# Fitting a nanobody to the loops of a Mytilus ATPase

A site made largely of loops poses a mixed chemical problem: exposed backbone needs hydrogen-bond partners, while hydrophobic side chains must be covered without burying their charged neighbours unpaired. Here the site belonged to an AAA+ ATPase domain-containing protein from Mytilus. All structures and binding outcomes below are predictions, with no experimental affinity data behind them.

Target: MSNEVLLPFMAPTTMCVVGPTQSGKTMFTKKLIENANVMFTEPPTRILYAYSEDQPVFQEMRGENQDVTFHEGLPDKKTIEEFTHDMKHTLIIIDDLMSKLVQSDDLLQLFTVTSHHRKASCCFISQNLFCAGKHARSISLNCANFVLFRNPRDMRQLSSFASQILPGKTNYFLESFQKATEKPFNYLLVDLSTRRDKKYMLRTGIFPGDVCVVYQPV

Starting nanobody: QVQLQESGGGLVQPGGSLRLSCTASESISDLITVGWYRQISGKERELVARIRTGLGGTDYSDSVKGRFTITRDNTKNTVYLQMNSLKRGDTAVYYCNAYVRRDDYVLNIWGQGTQVTVSS

The two are predicted to dock like this:
């Protein structure tokens, strides 16, 4: 019987899960919630799921994950403070609410700086790598982790992203992305955590039971 | 380095009871998750019961809910699976499993397995 090694997220952290509708973002998010106890260097003790519109999948998730608190709309500062009062690791998922988040300096700071200081990991689920808006660049440039699904309509954003994070090695990034997303609903994890060994930066199959593939430059 | 040793398997009649034990070589308070899986001949390994530290708590597969109980004893460094109302379909090799946190990785560790046979 073979032992398995997992590379968990370096808590507290930020993640951006990016892809078009029906790309696999929801399945990734369900797996993250189901495996949260082992997928963070400090397991979260609470999960807050903030959504813009209720969906049938949230009922399924509620039945499977009674420890997840679902919140319609962006949580305010009081809600975050209450949710993080014990200074134990918490996971906050912000689903399809980026357009509202980037319009308020106070909200942006809440989910980027204040949450980090309160041991909260934030997971932003978005359709686009780069959103329009004055503060969207701040989130996109400062996330420690990116989960990228294939978007056939906008490979230009991906190339721009690759040249920002791996200047001079964009071919390595783009080839890794193509391999990782070859099958539908698959993704590439871009791990920019400062404590992570750089050789593990690009990988897929990150959950228990998956075939983990790490992409390294030639 | 953590090792898991199962014991308590054996032959039992339908409707009978059996208690499995899993003793860890390190403190079980350091384990993220500990639990029991089983492999029915010809099938893939499946979850039976587990105890999570923190989020998720204790959970059971639907097929054993109400009949099996998982508990832990920190003073004996042991996790137990009490199996009641055993059925022929519970015949399997039962494996202890644990997740152990290291600095920047998590290790999944398995015991060697113990056979449970439910037969008249």
């Amino acid at each position: 019987m073979s032992n398995e090694v997992l590379l968990p997220f370096m808590a507290p952290t930020t993640m951006c899960v990016v892809g078009p509708t029906q790309s696999g973002k929801t399945m990734f998010t369900k797996k993250l919630i189901e495996n949260a106890n082992v997928m963070f260097t400090e397991p979260p003790t609470r999960i807050l799921y903030a959504y813009s519109e209720d969906q049938p999948v949230f009922q399924e998730m509620r039945g499977e994950n009674q420890d997840v608190t679902f919140h319609e709309g962006l949580p305010d500062k009081k809600t975050i403070e209450e949710f993080t009062h014990d200074m134990k690791h918490t996971l906050i998922i912000i689903d399809d609410l980026m357009s509202k988040l980037v319009q308020s300096d106070d909200l942006l700071q809440l989910f980027t700086v204040t949450s980090h200081h309160r041991k909260a990991s934030c997971c932003f689920i978005s359709q686009n790598l780069f959103c329009a808006g004055k503060h969207a660049r701040s989130i996109s440039l400062n996330c420690a982790n990116f989960v990228l699904f294939r978007n056939p309509r906008d490979m230009r954003q991906l190339s721009s992203f690759a040249s920002q994070i791996l200047p001079g090695k964009t071919n390595y990034f783009l080839e890794s992305f193509q391999k990782a997303t070859e099958k539908p609903f698959n993704y590439l994890l871009v791990d920019l955590s400062t404590r992570r060994d750089k050789k593990y930066m690009l990988r897929t199959g990150i959950f228990p039971g998956d075939v983990c593939v790490v992409y390294q430059p030639v | 380095q953590v090792q898991l040793q199962e014991s308590g398997g054996g032959l039992v009649q339908p409707g009978g009871s059996l208690r499995l034990s899993c003793t860890a070589s390190e403190s079980i308070s350091d384990l993220i998750t500990v639990g029991w899986y089983r492999q029915i001949s010809g099938k893939e390994r499946e979850l039976v019961a587990r105890i999570r530290t923190g989020l998720g708590g204790t959970d059971y597969s639907d097929s054993v809910k109400g009949r099996f109980t998982i508990t832990r004893d920190n003073t004996k460094n042991t996790v137990y699976l009490q199996m009641n109302s055993l059925k022929r379909g519970d015949t399997a090799v039962y494996y202890c499993n644990a997740y152990v946190r290291r600095d920047d990785y998590v290790l999944n560790i398995w015991g060697q397995g113990t056979q449970v046979t439910v037969s008249s």

Numbering is sequential along each chain and follows no antibody scheme. Each round modified the parent, the best design so far. Substituted residues belong to the nanobody, and the residues they touch belong to the target.

## CDR3, CDR1 and the target's N-terminal stretch

Round 1 tried Tyr99Lys/Tyr105His in CDR3, where Tyr99 lay against target Leu6 and Val38, and Tyr105 against Val5. Computed binding went down sharply. No reliable pose emerged. Placing a charge against hydrophobic side chains may have been costly, although either substitution could be responsible.

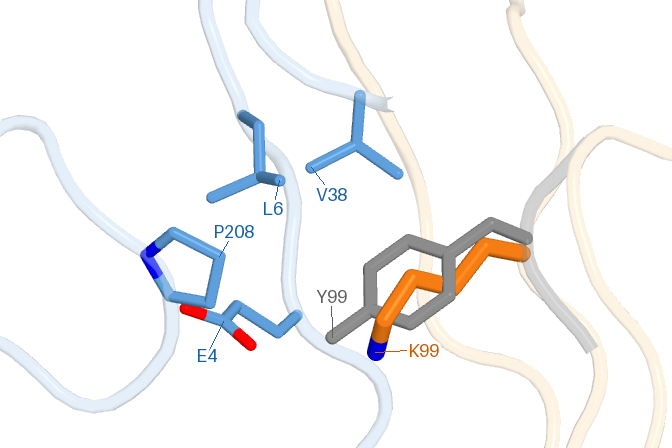
Tyr99Lys overlaid on the parent's pose, with the old side chain gray, the new one orange, and target Glu4, Leu6, Val38 and Pro208 blue. The close-ups each come from a single predicted structure, whose polar contacts are dashed; the discussion ignores those that don't recur across predictions.

Round 2 made Asp104Asn/Asn108Ala. Asp104 touched target Met10 and hydrogen-bonded through its backbone to Arg196, while Asn108 paired backbone to backbone with Glu4. Predicted binding was essentially unchanged, and the parent stayed. Asn104 kept Met10 but lost the Arg196 bond, and new contacts appeared elsewhere. Ala108 preserved the backbone pairing, suggesting that the amide side chain was dispensable.

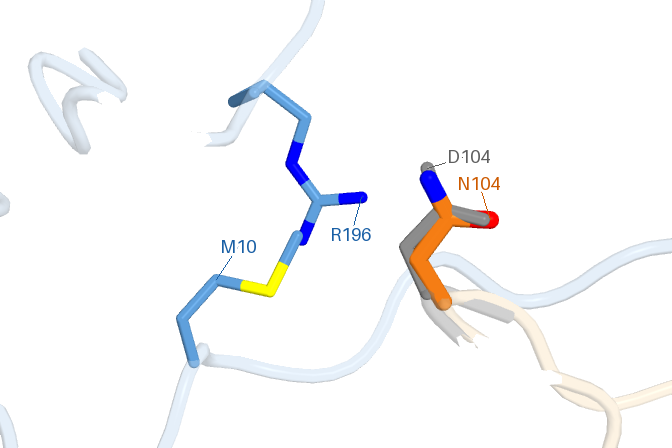
Asp104Asn beside target Met10 and Arg196.

Round 3 combined Ile32Ala/Tyr105Leu, replacing a CDR1 residue resting on target Asn37 and the tyrosine on Val5. The pair was favored by the calculation and became the parent. Ala32 made a backbone hydrogen bond to Asn37 and touched Val38, and Leu105 reached both Val5 and Leu7, although framework contacts with target Met1 disappeared. Either a closer CDR1 approach or better aliphatic packing could explain the gain.

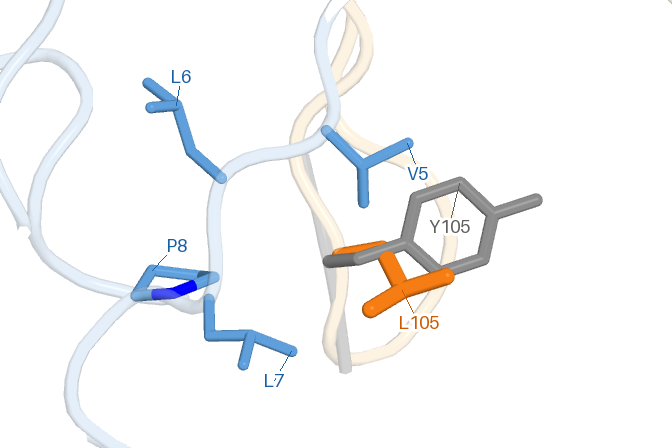
Tyr105Leu along target Val5, Leu6, Leu7 and Pro8.

## CDR2 and the surface around target Asn37 and Ile47

Round 4 tested Arg52Tyr/Asp104Phe. Arg52 lay against target Asn37, while Asp104 touched Met10 and, in this parent, held Arg196 by both a backbone hydrogen bond and a salt bridge. The result was a large predicted loss. Tyr52 still met Asn37 and Phe104 added Arg195, but the salt bridge vanished, as did the bond from nanobody Thr33 to target Asn37. Aromatic bulk apparently compensated poorly for those polar interactions.

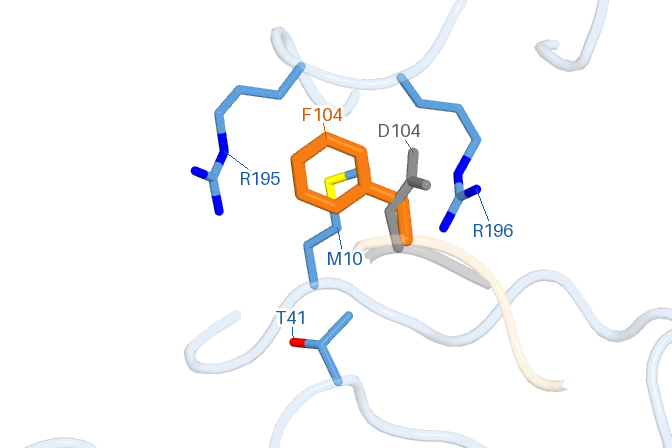
Asp104Phe among target Met10, Thr41, Arg195 and Arg196.

Round 5 introduced Arg52Gly/Leu55Glu, changing the arginine on target Asn37 and a leucine nestled against Pro44, Thr45, Ile47 and Asp67. This was strongly disfavored by the calculation, which could not place the nanobody with confidence. Glutamate may have been repelled by Asp67, and glycine may have loosened the loop.

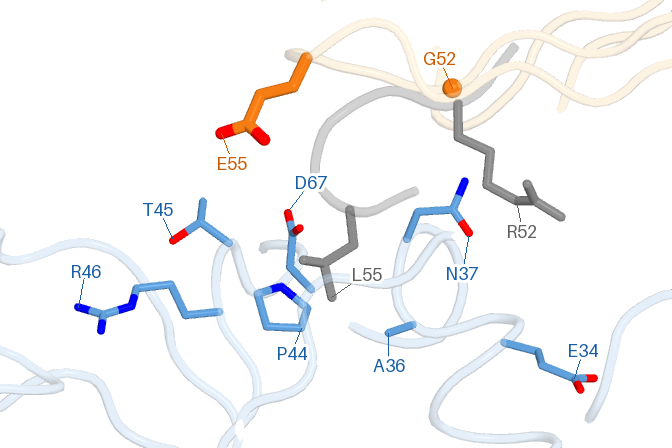
Arg52Gly/Leu55Glu overlaid on the parent's pose near target Glu34, Asn37, Pro44 and Asp67.

Round 6 revisited that leucine with Leu55Phe/Thr58Val; Thr58 had no persistent target contact. Computed binding went up, and both substitutions were carried forward. Phe55 contacted Ala36, Arg46, Ile47 and Asp67, while Val58 still had no regular partner. Nanobody Arg52 gained a hydrogen bond to the target's Glu34 backbone, and Asp104 lost its backbone bond to Arg196. The ring plausibly fitted this partly hydrophobic patch better, though an indirect contribution from Val58 remained possible.

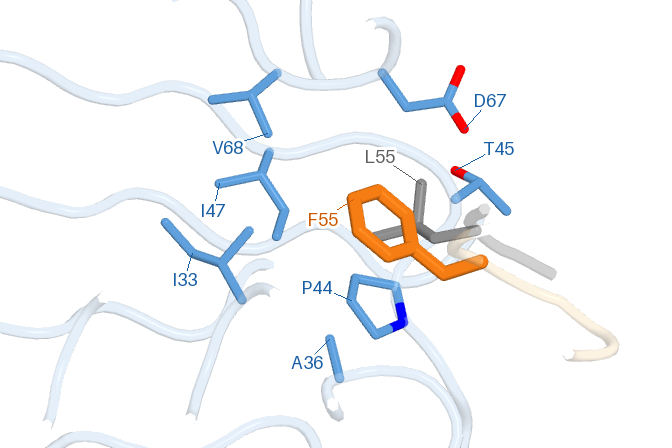
Leu55Phe with target Ile33, Ala36, Ile47 and Asp67.

## Where CDR2 and CDR3 flank target Val38

Round 7 brought Gly54Met/Val106Asn. Gly54 only grazed target Pro43, Pro44 and Thr45, whereas Val106 paired with the Leu6 backbone and sat among Leu6, Pro8 and Val38. The variant was predicted to bind far worse and had no dependable pose. A polar amide in that hydrophobic cluster, or crowding at position 54, could account for it.

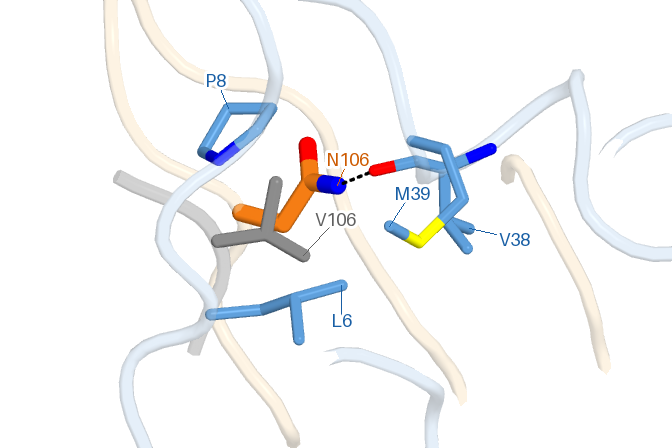
Val106Asn near target Leu6, Pro8, Val38 and Met39.

In round 8, Gly54Ser/Tyr99Asn altered the same glycine and the tyrosine now spanning target Leu6, Val38 and Pro208. The modelled interface deteriorated badly. The nanobody shifted, leaving Asn99 with only Val38 and Ser54 with no lasting contact. New contacts formed elsewhere, but CDR1 lost its hydrogen bonds to target Asn37. The tyrosine ring may have helped hold the original orientation.

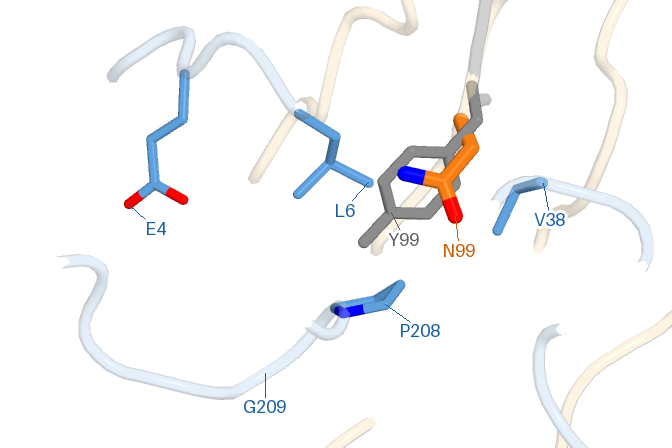
Tyr99Asn with target Leu6, Val38, Pro208 and Gly209.

Round 9 examined Thr53Ile/Leu105Ile. Thr53 brushed target Asn37 and Pro43, and Leu105 covered Val5 and Leu7. Computed binding held roughly level, so the parent was retained. Ile53 skimmed Asn37, Ile105 lost Leu7, and nanobody Thr33 lost its Asn37 bond. New hydrogen bonds from nanobody Tyr99 to Glu4 and Asp104 to Arg196 perhaps made up the difference.

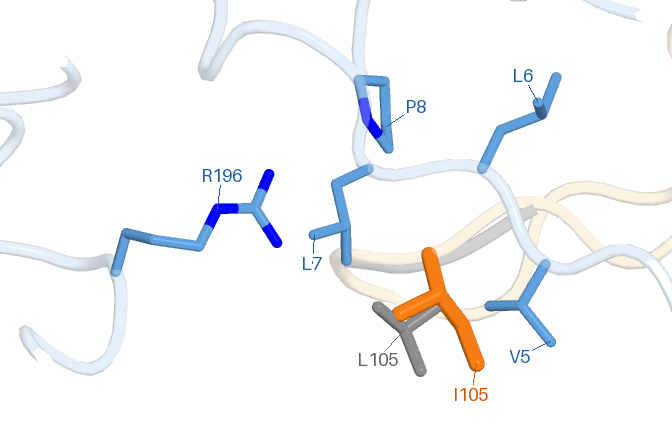
Leu105Ile beside target Val5, Leu7, Pro8 and Arg196.

Round 10 applied Thr53Glu/Asn108Phe to that lightly engaged threonine and the asparagine paired with target Glu4. A steep predicted loss followed. Phe108 kept the pairing and Glu53 gained a backbone bond to Asn37, but nanobody Arg52 lost its bond to Glu34, and Leu105 left Leu7. These modest changes did not readily explain so large a drop.

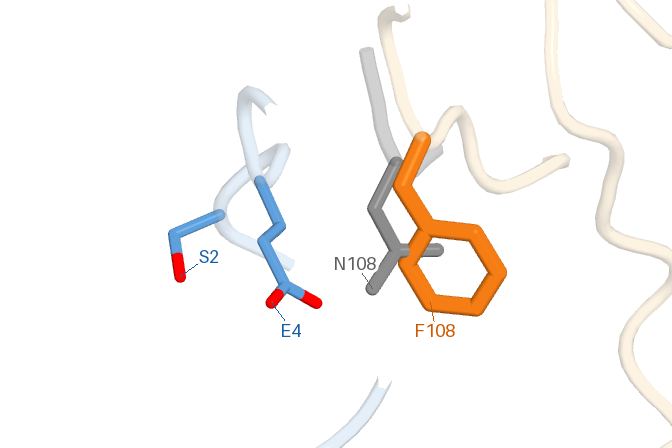
Asn108Phe next to target Ser2 and Glu4.

## The patch around target Ile47 and Asp67

Round 11 tried Phe55Tyr/Val106Ala. Phe55 rested on target Ala36, Arg46, Ile47 and Asp67, and Val106 on Leu6, Pro8 and Val38. Computed binding fell a long way. Tyr55 exchanged Ala36 and Arg46 for Ile33 and Asn65, Ala106 kept its backbone bond but no longer reached Val38, and nanobody Thr33 lost its Asn37 bond. Both the repositioned ring and the thinner packing may have contributed.

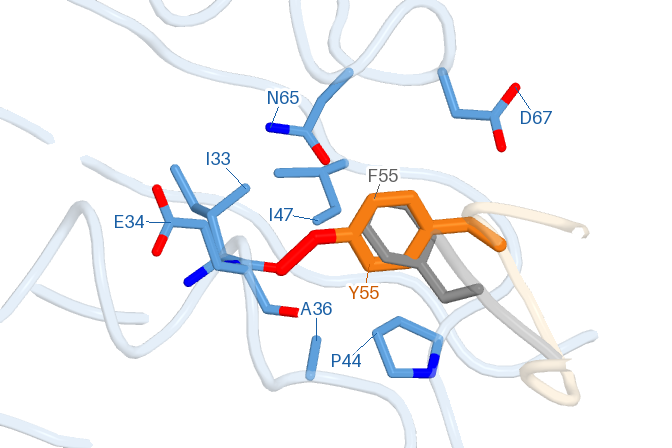
Phe55Tyr among target Ile33, Ala36, Ile47, Asn65 and Asp67.

Round 12 used Phe55Trp/Arg101His, changing the same ring and an arginine that touched target Pro43 and hydrogen-bonded to the backbones of Asn37 and Phe40. This design was predicted to bind worse. Trp55 moved much as tyrosine had and also reached Val68. His101 kept the Asn37 bond but lost Phe40, probably for lack of reach, while nanobody Thr33 and Leu105 lost Asn37 and Leu7, respectively.

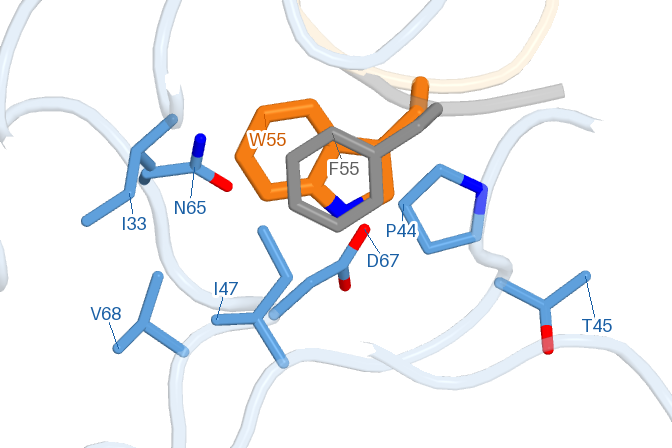
Phe55Trp with target Ile33, Ile47, Asn65, Asp67 and Val68.

## The CDR3 backbone pairing and the CDR2 turn

Round 13 placed Val106Pro/Asn108His at the residues whose backbones paired with target Leu6 and Glu4. The calculation heavily disfavored it and found no trustworthy pose. Proline lacks an amide hydrogen and restricts the backbone, so it probably disrupted the pairing, though histidine's share was unknown.

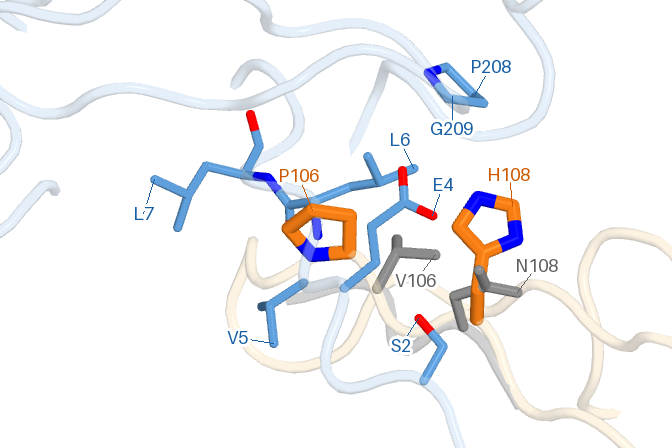
Val106Pro/Asn108His overlaid on the parent's pose along target Glu4, Val5, Leu6 and Pro208.

Round 14 made Asp104His/Asn108Glu, where Asp104 touched target Met10 and Asn108 paired with Glu4. The modelled interface deteriorated. Both new residues kept those contacts, and only nanobody Phe55's contact with Ala36 was lost. Repulsion between Glu108 and target Glu4 was a possible cause.

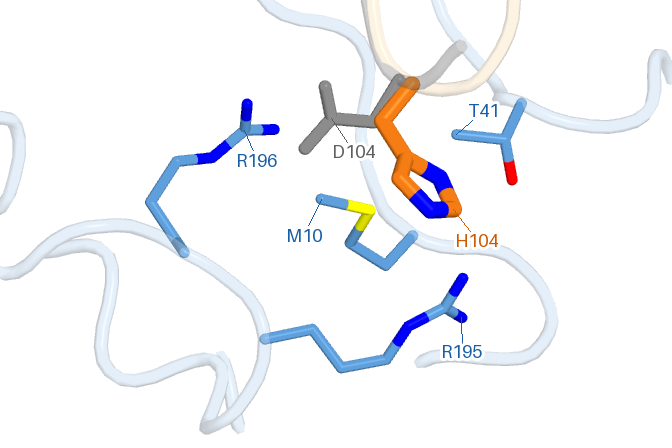
Asp104His near target Met10, Thr41, Arg195 and Arg196.

Round 15 tested Thr53Ser/Gly54Phe, at residues that together lightly touched target Asn37 and Pro43 through Thr45. Predicted binding dropped markedly. Ser53 had no stable contact, while Phe54 lay against Asn37 and Pro43. The contacts offered little explanation, but the turn may need glycine's backbone freedom.

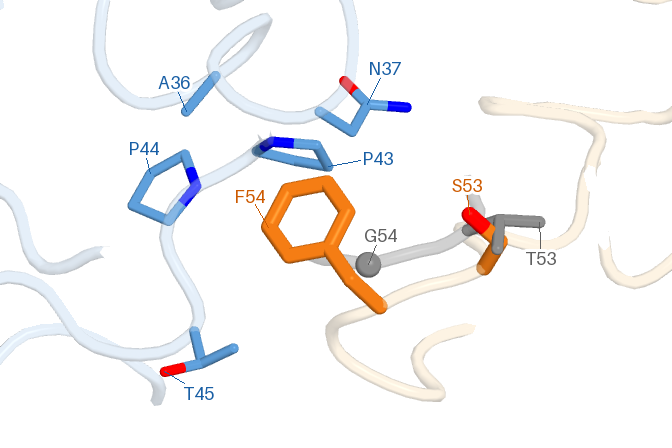
Thr53Ser/Gly54Phe beside target Ala36, Asn37, Pro43, Pro44 and Thr45.

## The whole interface

The best design came from round 6 and carried Ile32Ala/Leu55Phe/Thr58Val/Tyr105Leu. It was predicted to bind far better than the starting nanobody, with a confidently modelled interface.

Final nanobody: QVQLQESGGGLVQPGGSLRLSCTASESISDLATVGWYRQISGKERELVARIRTGFGGVDYSDSVKGRFTITRDNTKNTVYLQMNSLKRGDTAVYYCNAYVRRDDLVLNIWGQGTQVTVSS

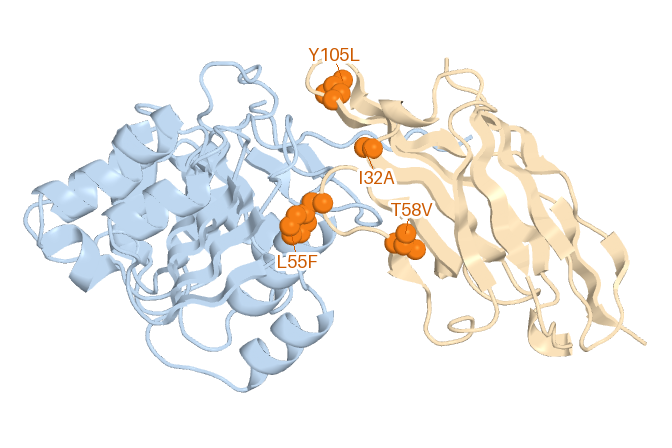
The final complex, with the target pale blue, the nanobody pale orange, and side chains that differ from the start as orange spheres.

The predictions favor a CDR3 whose backbone at positions 106 and 108 pairs with target Leu6 and Glu4, surrounded by hydrophobic packing: tyrosine at 99, valine at 106, leucine at 107, and leucine or perhaps isoleucine at 105. In CDR2 they favor phenylalanine at 55 against target Ile47. Between these patches, a small residue at nanobody position 32 joins Thr33 in hydrogen-bonding to target Asn37. Nanobody Arg52 and Arg101 engage exposed target backbone, and Arg50 forms a salt bridge with target Glu34.

Because substitutions came in pairs, the warnings for individual positions are inferences. The calculations argue against replacing the nanobody's Gly54 or Arg52, and against lysine or asparagine at 99, polar or undersized residues or proline at 106, rings at 104 or 108, rings larger than phenylalanine's at 55, and acidic side chains facing target Glu4 or Asp67.